# Shaping a nanobody against endoribonuclease L-PSP

The target was endoribonuclease L-PSP from Actinomycetes, possibly a single domain of the full protein. The site was a patch of loops mixing hydrophobic side chains, charged groups and exposed backbone.

Target sequence: MPRRIISTPDAPEYTGYSQAVKVGNTVYVAGTVGVDLATGELAGPTVQEQTRQSLRNCQTILRAGGAELSDAVMVHTLLMRPEDADGVIEVFEEFFPDVRPPRCVSKLGVDRPGILVSIAMVAVTE

Starting nanobody sequence: QVQLVETGGGLVQPGGSLRLSCTASGFRSRPFQTTWYRQAPGKQRELVAVISGTGETINYTDSVRGRFTISRDNTKNMVYLQMNSLKPEDTAVYYCNVLLDDSWGQGTQVTVSS

Co-folded model of the target and the binder:
Amino acid sequence: MPRRIISTPDAPEYTGYSQAVKVGNTVYVAGTVGVDLATGELAGPTVQEQTRQSLRNCQTILRAGGAELSDAVMVHTLLMRPEDADGVIEVFEEFFPDVRPPRCVSKLGVDRPGILVSIAMVAVTE
Amino acid sequence: QVQLVETGGGLVQPGGSLRLSCTASGFRSRPFQTTWYRQAPGKQRELVAVISGTGETINYTDSVRGRFTISRDNTKNMVYLQMNSLKPEDTAVYYCNVLLDDSWGQGTQVTVSS
């Protein structure tokens, strides 16, 4: 199946990788940080603020690929500080109240000032 | 295609000054947090300075605080690093990068020698 690059100006853009790639009915979303596009800043200093904004950015990217957050079948959380894990869980319970996708947590291996969390995911439609 | 290009490097004597530029192109959204890194021969790439998208939040690594100034002009999509009181240990290739971007440009060489 040919791959389609998903690109939207309404989510963070990168020089080194795509926001997402679609193959058939599957969308692969790259690690996405919690930058608020209205301000150009991280959404806030807490992991909850950044996770919430990261998930909103993921939803924007997914919609550009014809999917929704509710289509997520795998979520990978890259976390800077282990003590922030409960804060991520708090936000995930807010965004996935019914059917919760499989997920794992890894340490964020790259230190960028102020960034606490990056979220990648795979979504499958129909 | 989004790109970041570093310019402004050169050869300078200890105590001298240089101004580096990071030019962004192809971005359709507002500017994001931008970071200057440097890499000396045989060393790991290290953080130098960071500036938020609006320019309101700035931080420096301890070894350059008080000597280097990061700034931005969002009307030109430019980020600058003004380097004053340069020392031989500042010799490196300097790179700019945004957020968690894992692609690096060619960088710009800064050489401080007596």
């Amino acid at each position: 199946m040919p791959r389609r690059i998903i690109s939207t100006p309404d989510a963070p853009e990168y020089t080194g990788y795509s926001q997402a790639v679609k193959v058939g009915n599957t969308v692969y979303v790259a690690g996405t940080v919690g930058v608020d596009l209205a301000t150009g800043e991280l959404a806030g200093p807490t992991v909850q603020e950044q996770t919430r904004q990261s998930l909103r950015n993921c939803q924007t990217i997914l919609r550009a690929g014809g999917a929704e957050l509710s289509d997520a079948v795998m979520v990978h959380t890259l976390l800077m500080r282990p003590e922030d894990a409960d804060g991520v869980i708090e936000v995930f319970e807010e965004f996935f109240p019914d059917v919760r996708p499989p997920r794992c947590v890894s340490k964020l291996g790259v230190d960028r000032p102020g960034i606490l969390v990056s979220i990648a995911m795979v979504a499958v439609t129909e | 295609q989004v790109q970041l290009v570093e310019t402004g490097g050169g050869l300078v004597q200890p105590g001298g000054s240089l101004r580096l530029s990071c030019t962004a192109s192809g971005f359709r959204s507002r500017p994001f947090q931008t970071t200057w890194y440097r890499q000396a021969p045989g060393k790991q790439r290290e953080l130098v300075a960071v500036i938020s998208g609006t320019g309101e939040t700035i931080n420096y690594t301890d070894s350059v605080r008080g000597r280097f100034t990061i700034s931005r002009d969002n009307t030109k999509n430019m980020v600058y690093l003004q380097m004053n009181s340069l020392k031989p240990e500042d010799t490196a290739v300097y790179y700019c990068n945004v957020l968690l971007d894992d692609s690096w440009g060619q960088g710009t060489q800064v050489t401080v020698s007596s």

All structures and outcomes here were predicted by a model, not measured, and real binding may differ. Residues are numbered sequentially along each chain, without an antibody numbering scheme. Each trial edited the baseline, the best nanobody so far.

## CDR3 and the start of CDR1

Trial 1 combined R28→S in CDR1 with L99→F in CDR3. R28 had hydrogen-bonded to target S7 and E13, formed a salt bridge with E13 and touched P9, while L99 lay against target Y14, V33 and V35. The pair was predicted to impair binding. No reliable pose emerged, so lost charge pairing and crowding by the ring both remained possible causes.

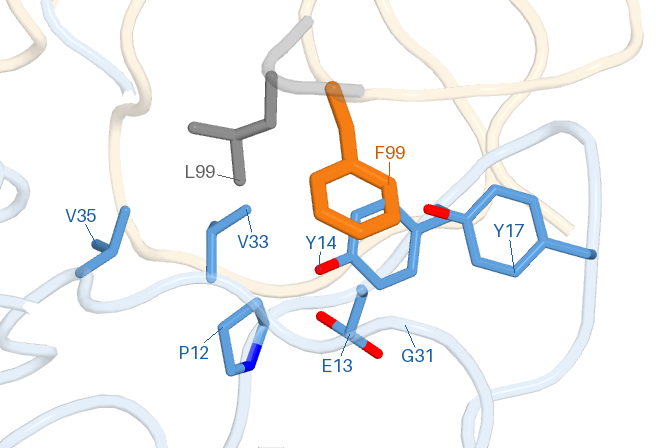
L99→F overlaid on the earlier pose, with the old side chain gray, the new one orange and target residues, including Y14, V33 and V35, blue. Each close-up shows one of several predicted models, with close polar atoms joined by dashes; the discussion ignores those that don't recur across predictions.

Trial 2 made L100→Q in CDR3, where leucine had rested against target V33, V110, R112 and I115. The calculation favored the edit, and it entered the baseline. Glutamine lay against target P12 and Y14, hydrogen-bonded to the E13 backbone and used its own backbone to bond with R112. Binder S29 gained contact with target L37, and binder L99 with target E41 and L42, although binder Q33 and T54 each lost a hydrogen bond. An amide can pair with exposed backbone as leucine cannot, which probably supported this rearrangement.

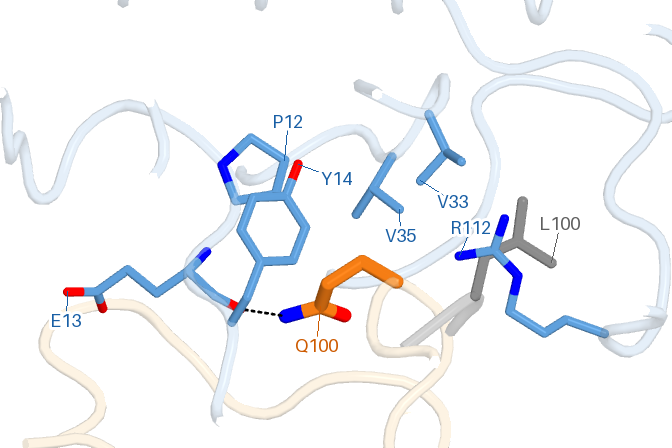
L100→Q among target P12, E13, Y14 and R112, with the old binder overlaid on the new pose.

Trial 3 tried G26→F at a CDR1 glycine that only grazed target E13. It was predicted to destabilize the complex. The ring found no lasting partner, and binder V2, L4 and S29 lost contact with target Y14, T15 and L37, respectively. Glycine's flexibility may have helped seat those neighbors.

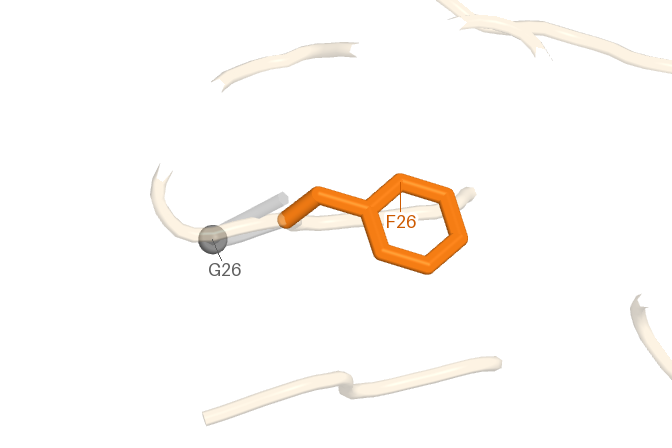
G26→F, with no target residue near enough to be drawn.

## CDR1, CDR2 and the far side of CDR3

Trial 4 paired R30→Y and F32→M in CDR1. R30 had touched target A38, and F32 had nestled against target V35, L37 and G40. This variant was strongly disfavored by the calculation. It could not be placed with confidence, and neither edit could be singled out.

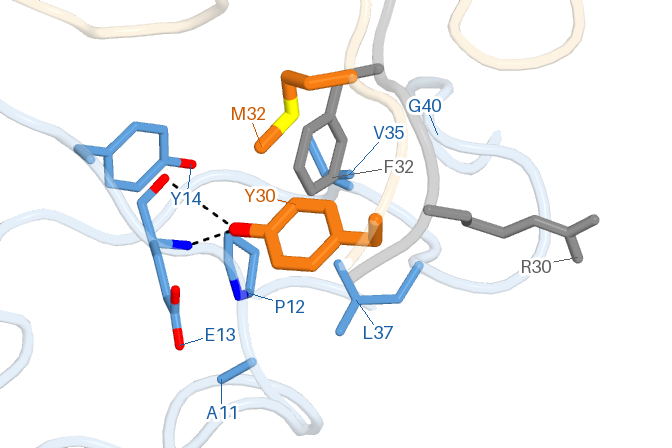
R30→Y and F32→M near target P12, V35, L37 and G40.

In trial 5, G53→H replaced a CDR2 glycine whose backbone hydrogen-bonded to target E41. The edit was predicted to impair binding severely. No dependable pose was found, but this turn may have needed glycine's small size or unusual backbone angles.

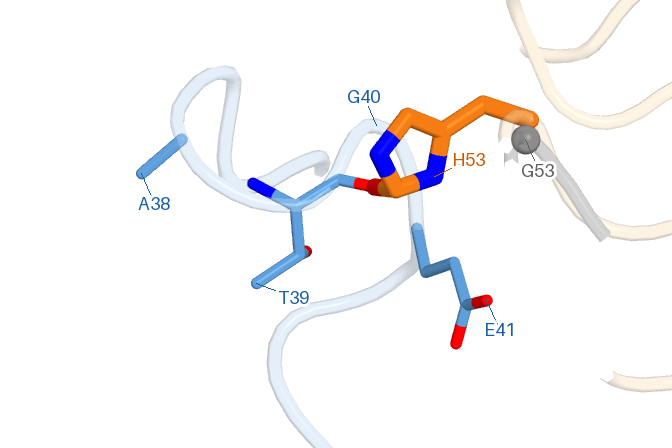
G53→H beside target T39, G40 and E41.

Trial 6 joined R28→M to D101→N. R28 had engaged target S7, P9 and E13, while D101 in CDR3 touched target Y14 and hydrogen-bonded to the side chain and backbone of T15. Together the edits were predicted to destabilize the complex greatly, leaving its geometry uncertain. Each removed a charge, and this trial alone could not separate their effects.

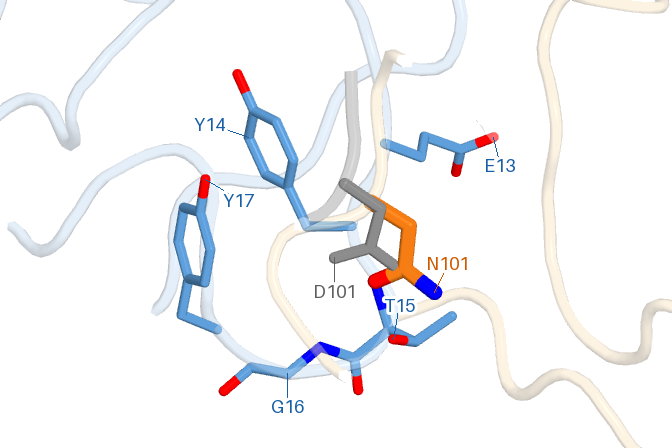
D101→N overlaid on the earlier pose near target Y14, T15 and G16.

Trial 7 made T35→I at the end of CDR1, where threonine just brushed target P113. Predicted binding was essentially unchanged, and the baseline stayed. Isoleucine made equally little contact, plausibly explaining the tolerance. Elsewhere, gains and losses may have balanced: binder R28 and S29 added hydrogen bonds, while the R28 salt bridge and some hydrophobic contact disappeared.

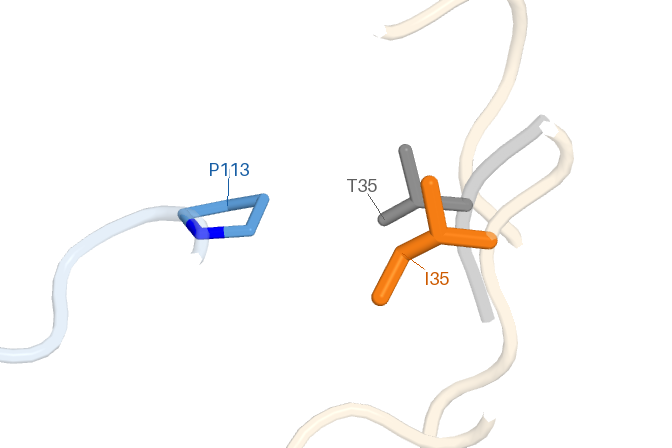
T35→I next to target P113.

Trial 8 combined P31→H in CDR1 with S103→Y in CDR3. P31 had skimmed target T39 and G40, and S103 had skimmed target T15, G16 and Y17. The calculation heavily disfavored the pair and gave no trustworthy pose. Such faint contacts did not explain the result, though lost proline rigidity or added bulk might have mattered.

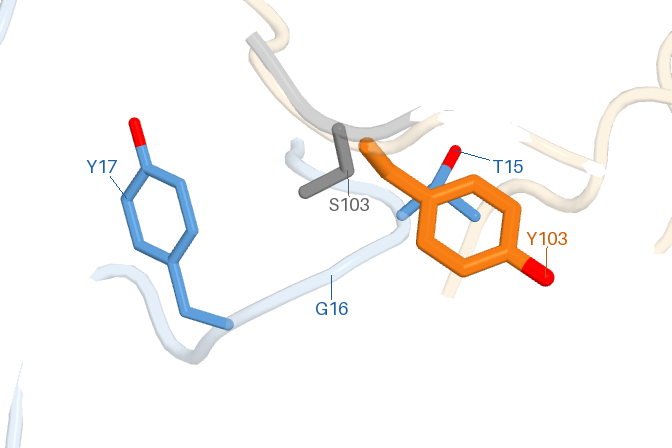
S103→Y near target T15, G16 and Y17.

Trial 9 tested F32→N with D101→I, altering the ring against target V35 and L37 and the carboxylate bonded to target T15. These edits were predicted to impair binding sharply. The pose was unresolved, but either mismatch was plausible: a polar amide on a hydrophobic patch, or a hydrocarbon facing hydrogen-bond partners.

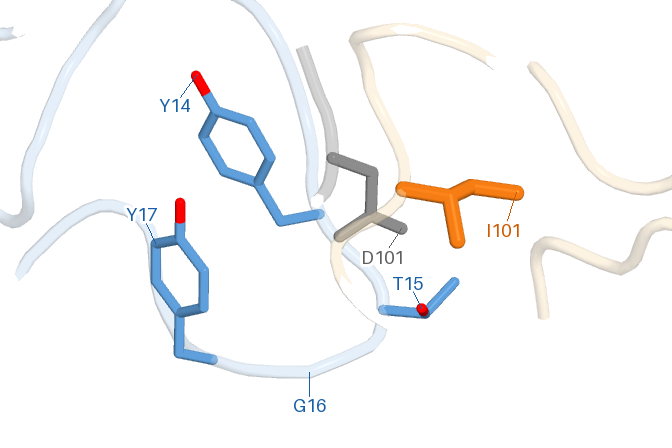
D101→I beside target Y14, T15, G16 and Y17.

Trial 10 made D101→F and S103→T, both beside target T15, which D101 bonded to and S103 scarcely reached. The variant was predicted to destabilize the complex substantially. F101 still touched T15, but without hydrogen bonds. Binder F32 gained contact with target P12, while framework residues V2 and L4 lost contacts. Packing alone apparently could not replace the polar bonds, although S103→T may have contributed.

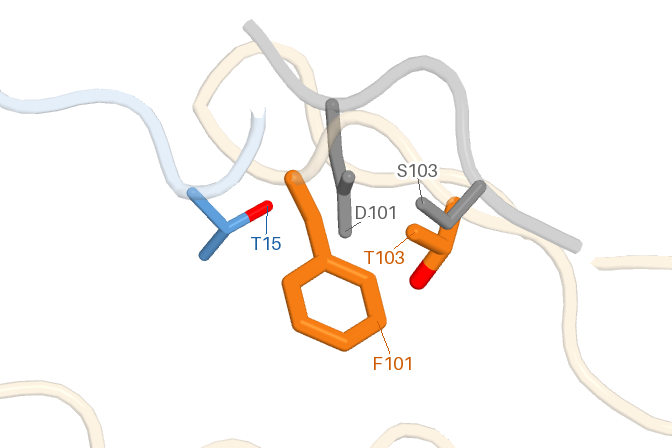
D101→F and S103→T beside target T15.

Trial 11 made R28→M alone, at the arginine linking target S7, P9 and E13. The calculation strongly disfavored it and settled on no clear pose. Methionine is long but lacks arginine's charged, hydrogen-bonding tip, which was probably the important part. This edit could therefore have accounted for trial 6 by itself.

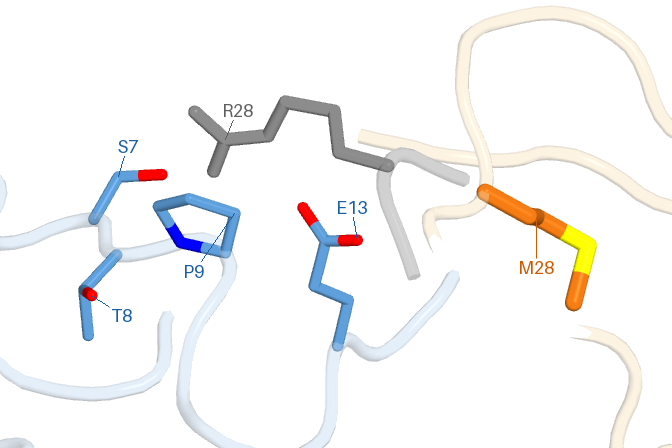
R28→M overlaid on the earlier pose near target S7, P9 and E13.

## Around the target's V35–L42 loop

Trial 12 introduced L99→S, where the baseline's leucine sat among target V35, E41, L42 and I115. It was predicted to impair binding greatly, and no reliable placement emerged. Serine was likely too small and polar to fill this largely hydrophobic space.

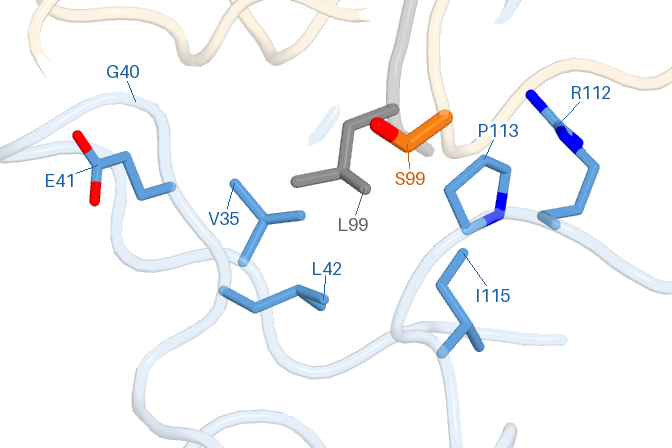
L99→S among target V35, E41, L42 and I115.

Trial 13 coupled R30→N with S52→K in CDR2. R30 had leaned on target A38, while S52 hardly reached target E41. The pair was predicted to improve binding, and both edits were carried forward. N30 hydrogen-bonded to the A38 backbone, and K52 lay against E41. The new bond, the longer positive side chain beside an acid, or both may have helped.

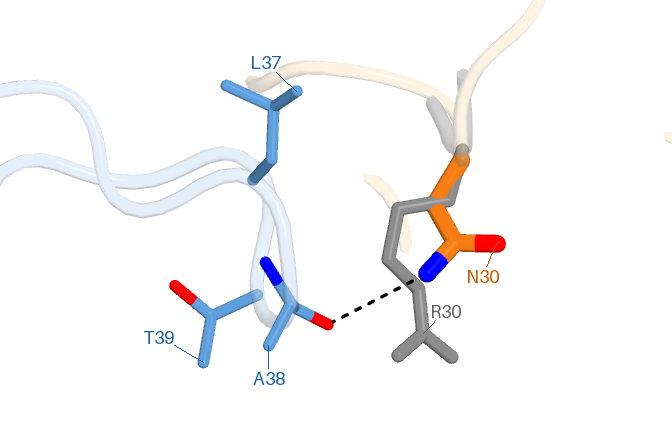
R30→N beside target L37, A38 and T39.

Trial 14 brought together F32→M, facing target V35, L37 and G40, and D101→N, facing target Y14 and T15. The combination was predicted to stabilize the complex and became the baseline. M32 kept the same partners, and N101 kept the hydrogen bonds to T15. Binder Q100 gained contact with target V35, while binder L47 lost target P113. These modest shifts did not clearly explain the gain, but the result suggested that the partner edits had driven the losses in trials 4 and 6.

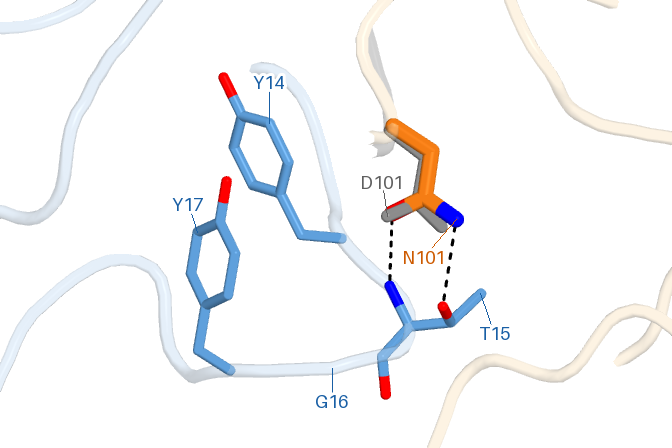
D101→N beside target Y14, T15, G16 and Y17.

## Around target E13 and T15

Trial 15 paired F27→N in CDR1 with K52→H. F27 had rested on target E13, and K52 by now formed a salt bridge with target E41. The calculation disfavored this variant by a wide margin, with no convincing pose. Histidine, shorter and mostly neutral, probably could not sustain the bridge, though losing the F27 ring may also have hurt.

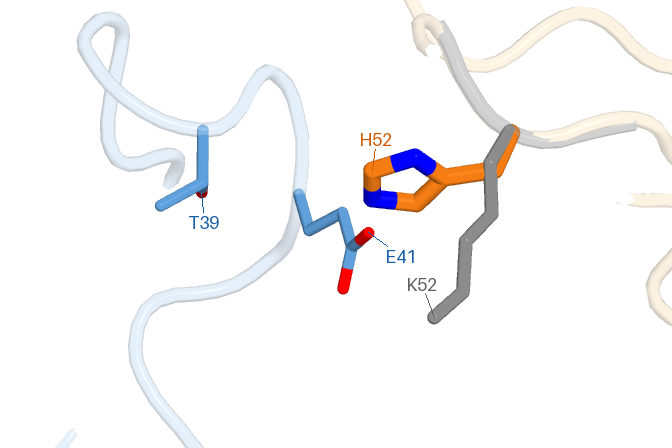
K52→H overlaid on the earlier pose near target T39 and E41.

Trial 16 combined R28→G, at the contact with target S7, P9 and E13, and T35→S, on the fringe of target P113. The edits were predicted to impair binding. G28 kept its backbone hydrogen bond to E13 but lost the side-chain interactions, while S35 remained peripheral. Binder Q100 and D102 also lost contact with target V35 and V110, respectively. Losing arginine was the likelier cause.

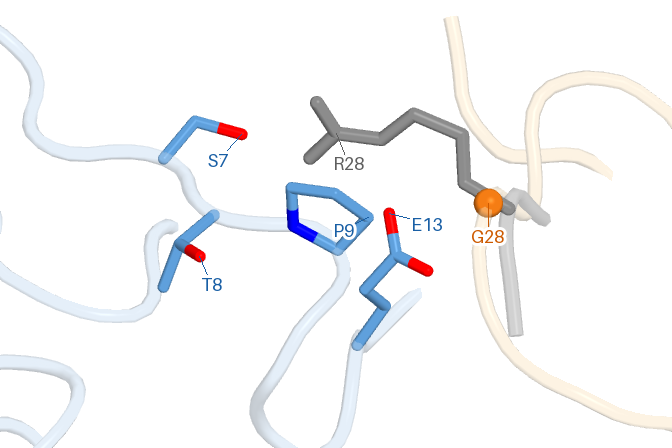
R28→G near target S7, P9 and E13.

Trial 17 made S29→A and N101→V. S29 had touched target L37, and N101 had hydrogen-bonded to target T15. The pair was predicted to destabilize the complex severely, and its pose was uncertain. Valine's side chain cannot hydrogen-bond, which fit the other hydrophobic replacements at 101, although none was tested alone.

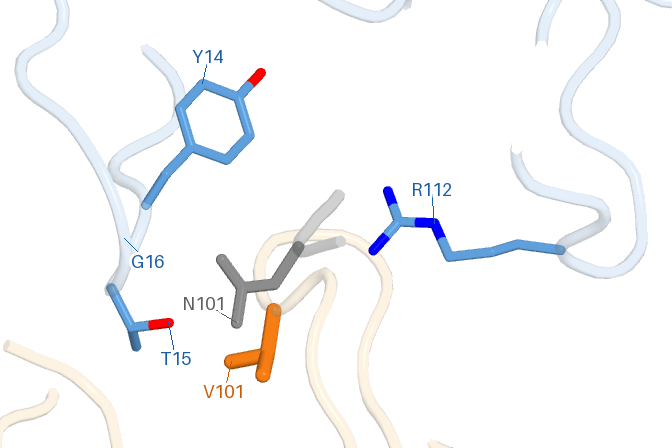
N101→V near target Y14, T15, G16 and R112.

## The interface as a whole

The best design came from trial 14 and carried R30→N, F32→M, S52→K, L100→Q and D101→N. The calculation favored it far above the start and modelled its interface with confidence.

Final nanobody sequence: QVQLVETGGGLVQPGGSLRLSCTASGFRSNPMQTTWYRQAPGKQRELVAVIKGTGETINYTDSVRGRFTISRDNTKNMVYLQMNSLKPEDTAVYYCNVLQNDSWGQGTQVTVSS

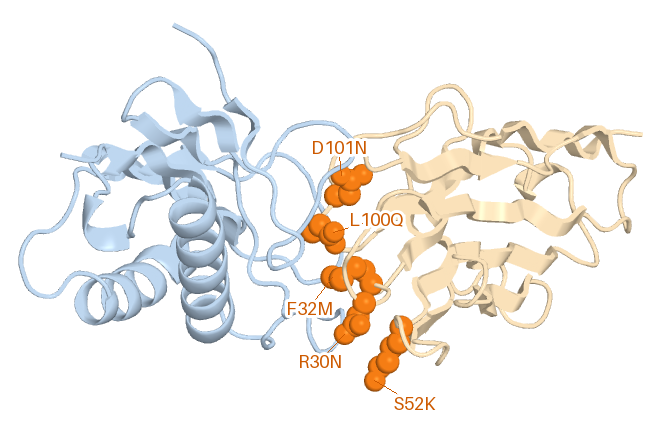
The final complex, with the target pale blue, the binder pale orange and side chains that differ from the start as orange spheres.

Along the target's S7–Y17 stretch, the predictions favored polar binder side chains: arginine at 28 for S7 and E13, glutamine at 100 for the E13 backbone, and asparagine or aspartate at 101 for T15. On the target's V35–L42 loop, they favored hydrophobic leucine at 99 and methionine or phenylalanine at 32, flanked by an amide at 30 for the backbone and lysine at 52 for E41. Of the retained edits, only L100→Q was tested alone.

The predictions argued against removing binder R28, shrinking L99 to serine or putting rings in place of G26 and G53. Less directly, they also argued against hydrophobic side chains at 101, where the favored designs all offered target T15 a hydrogen-bond partner.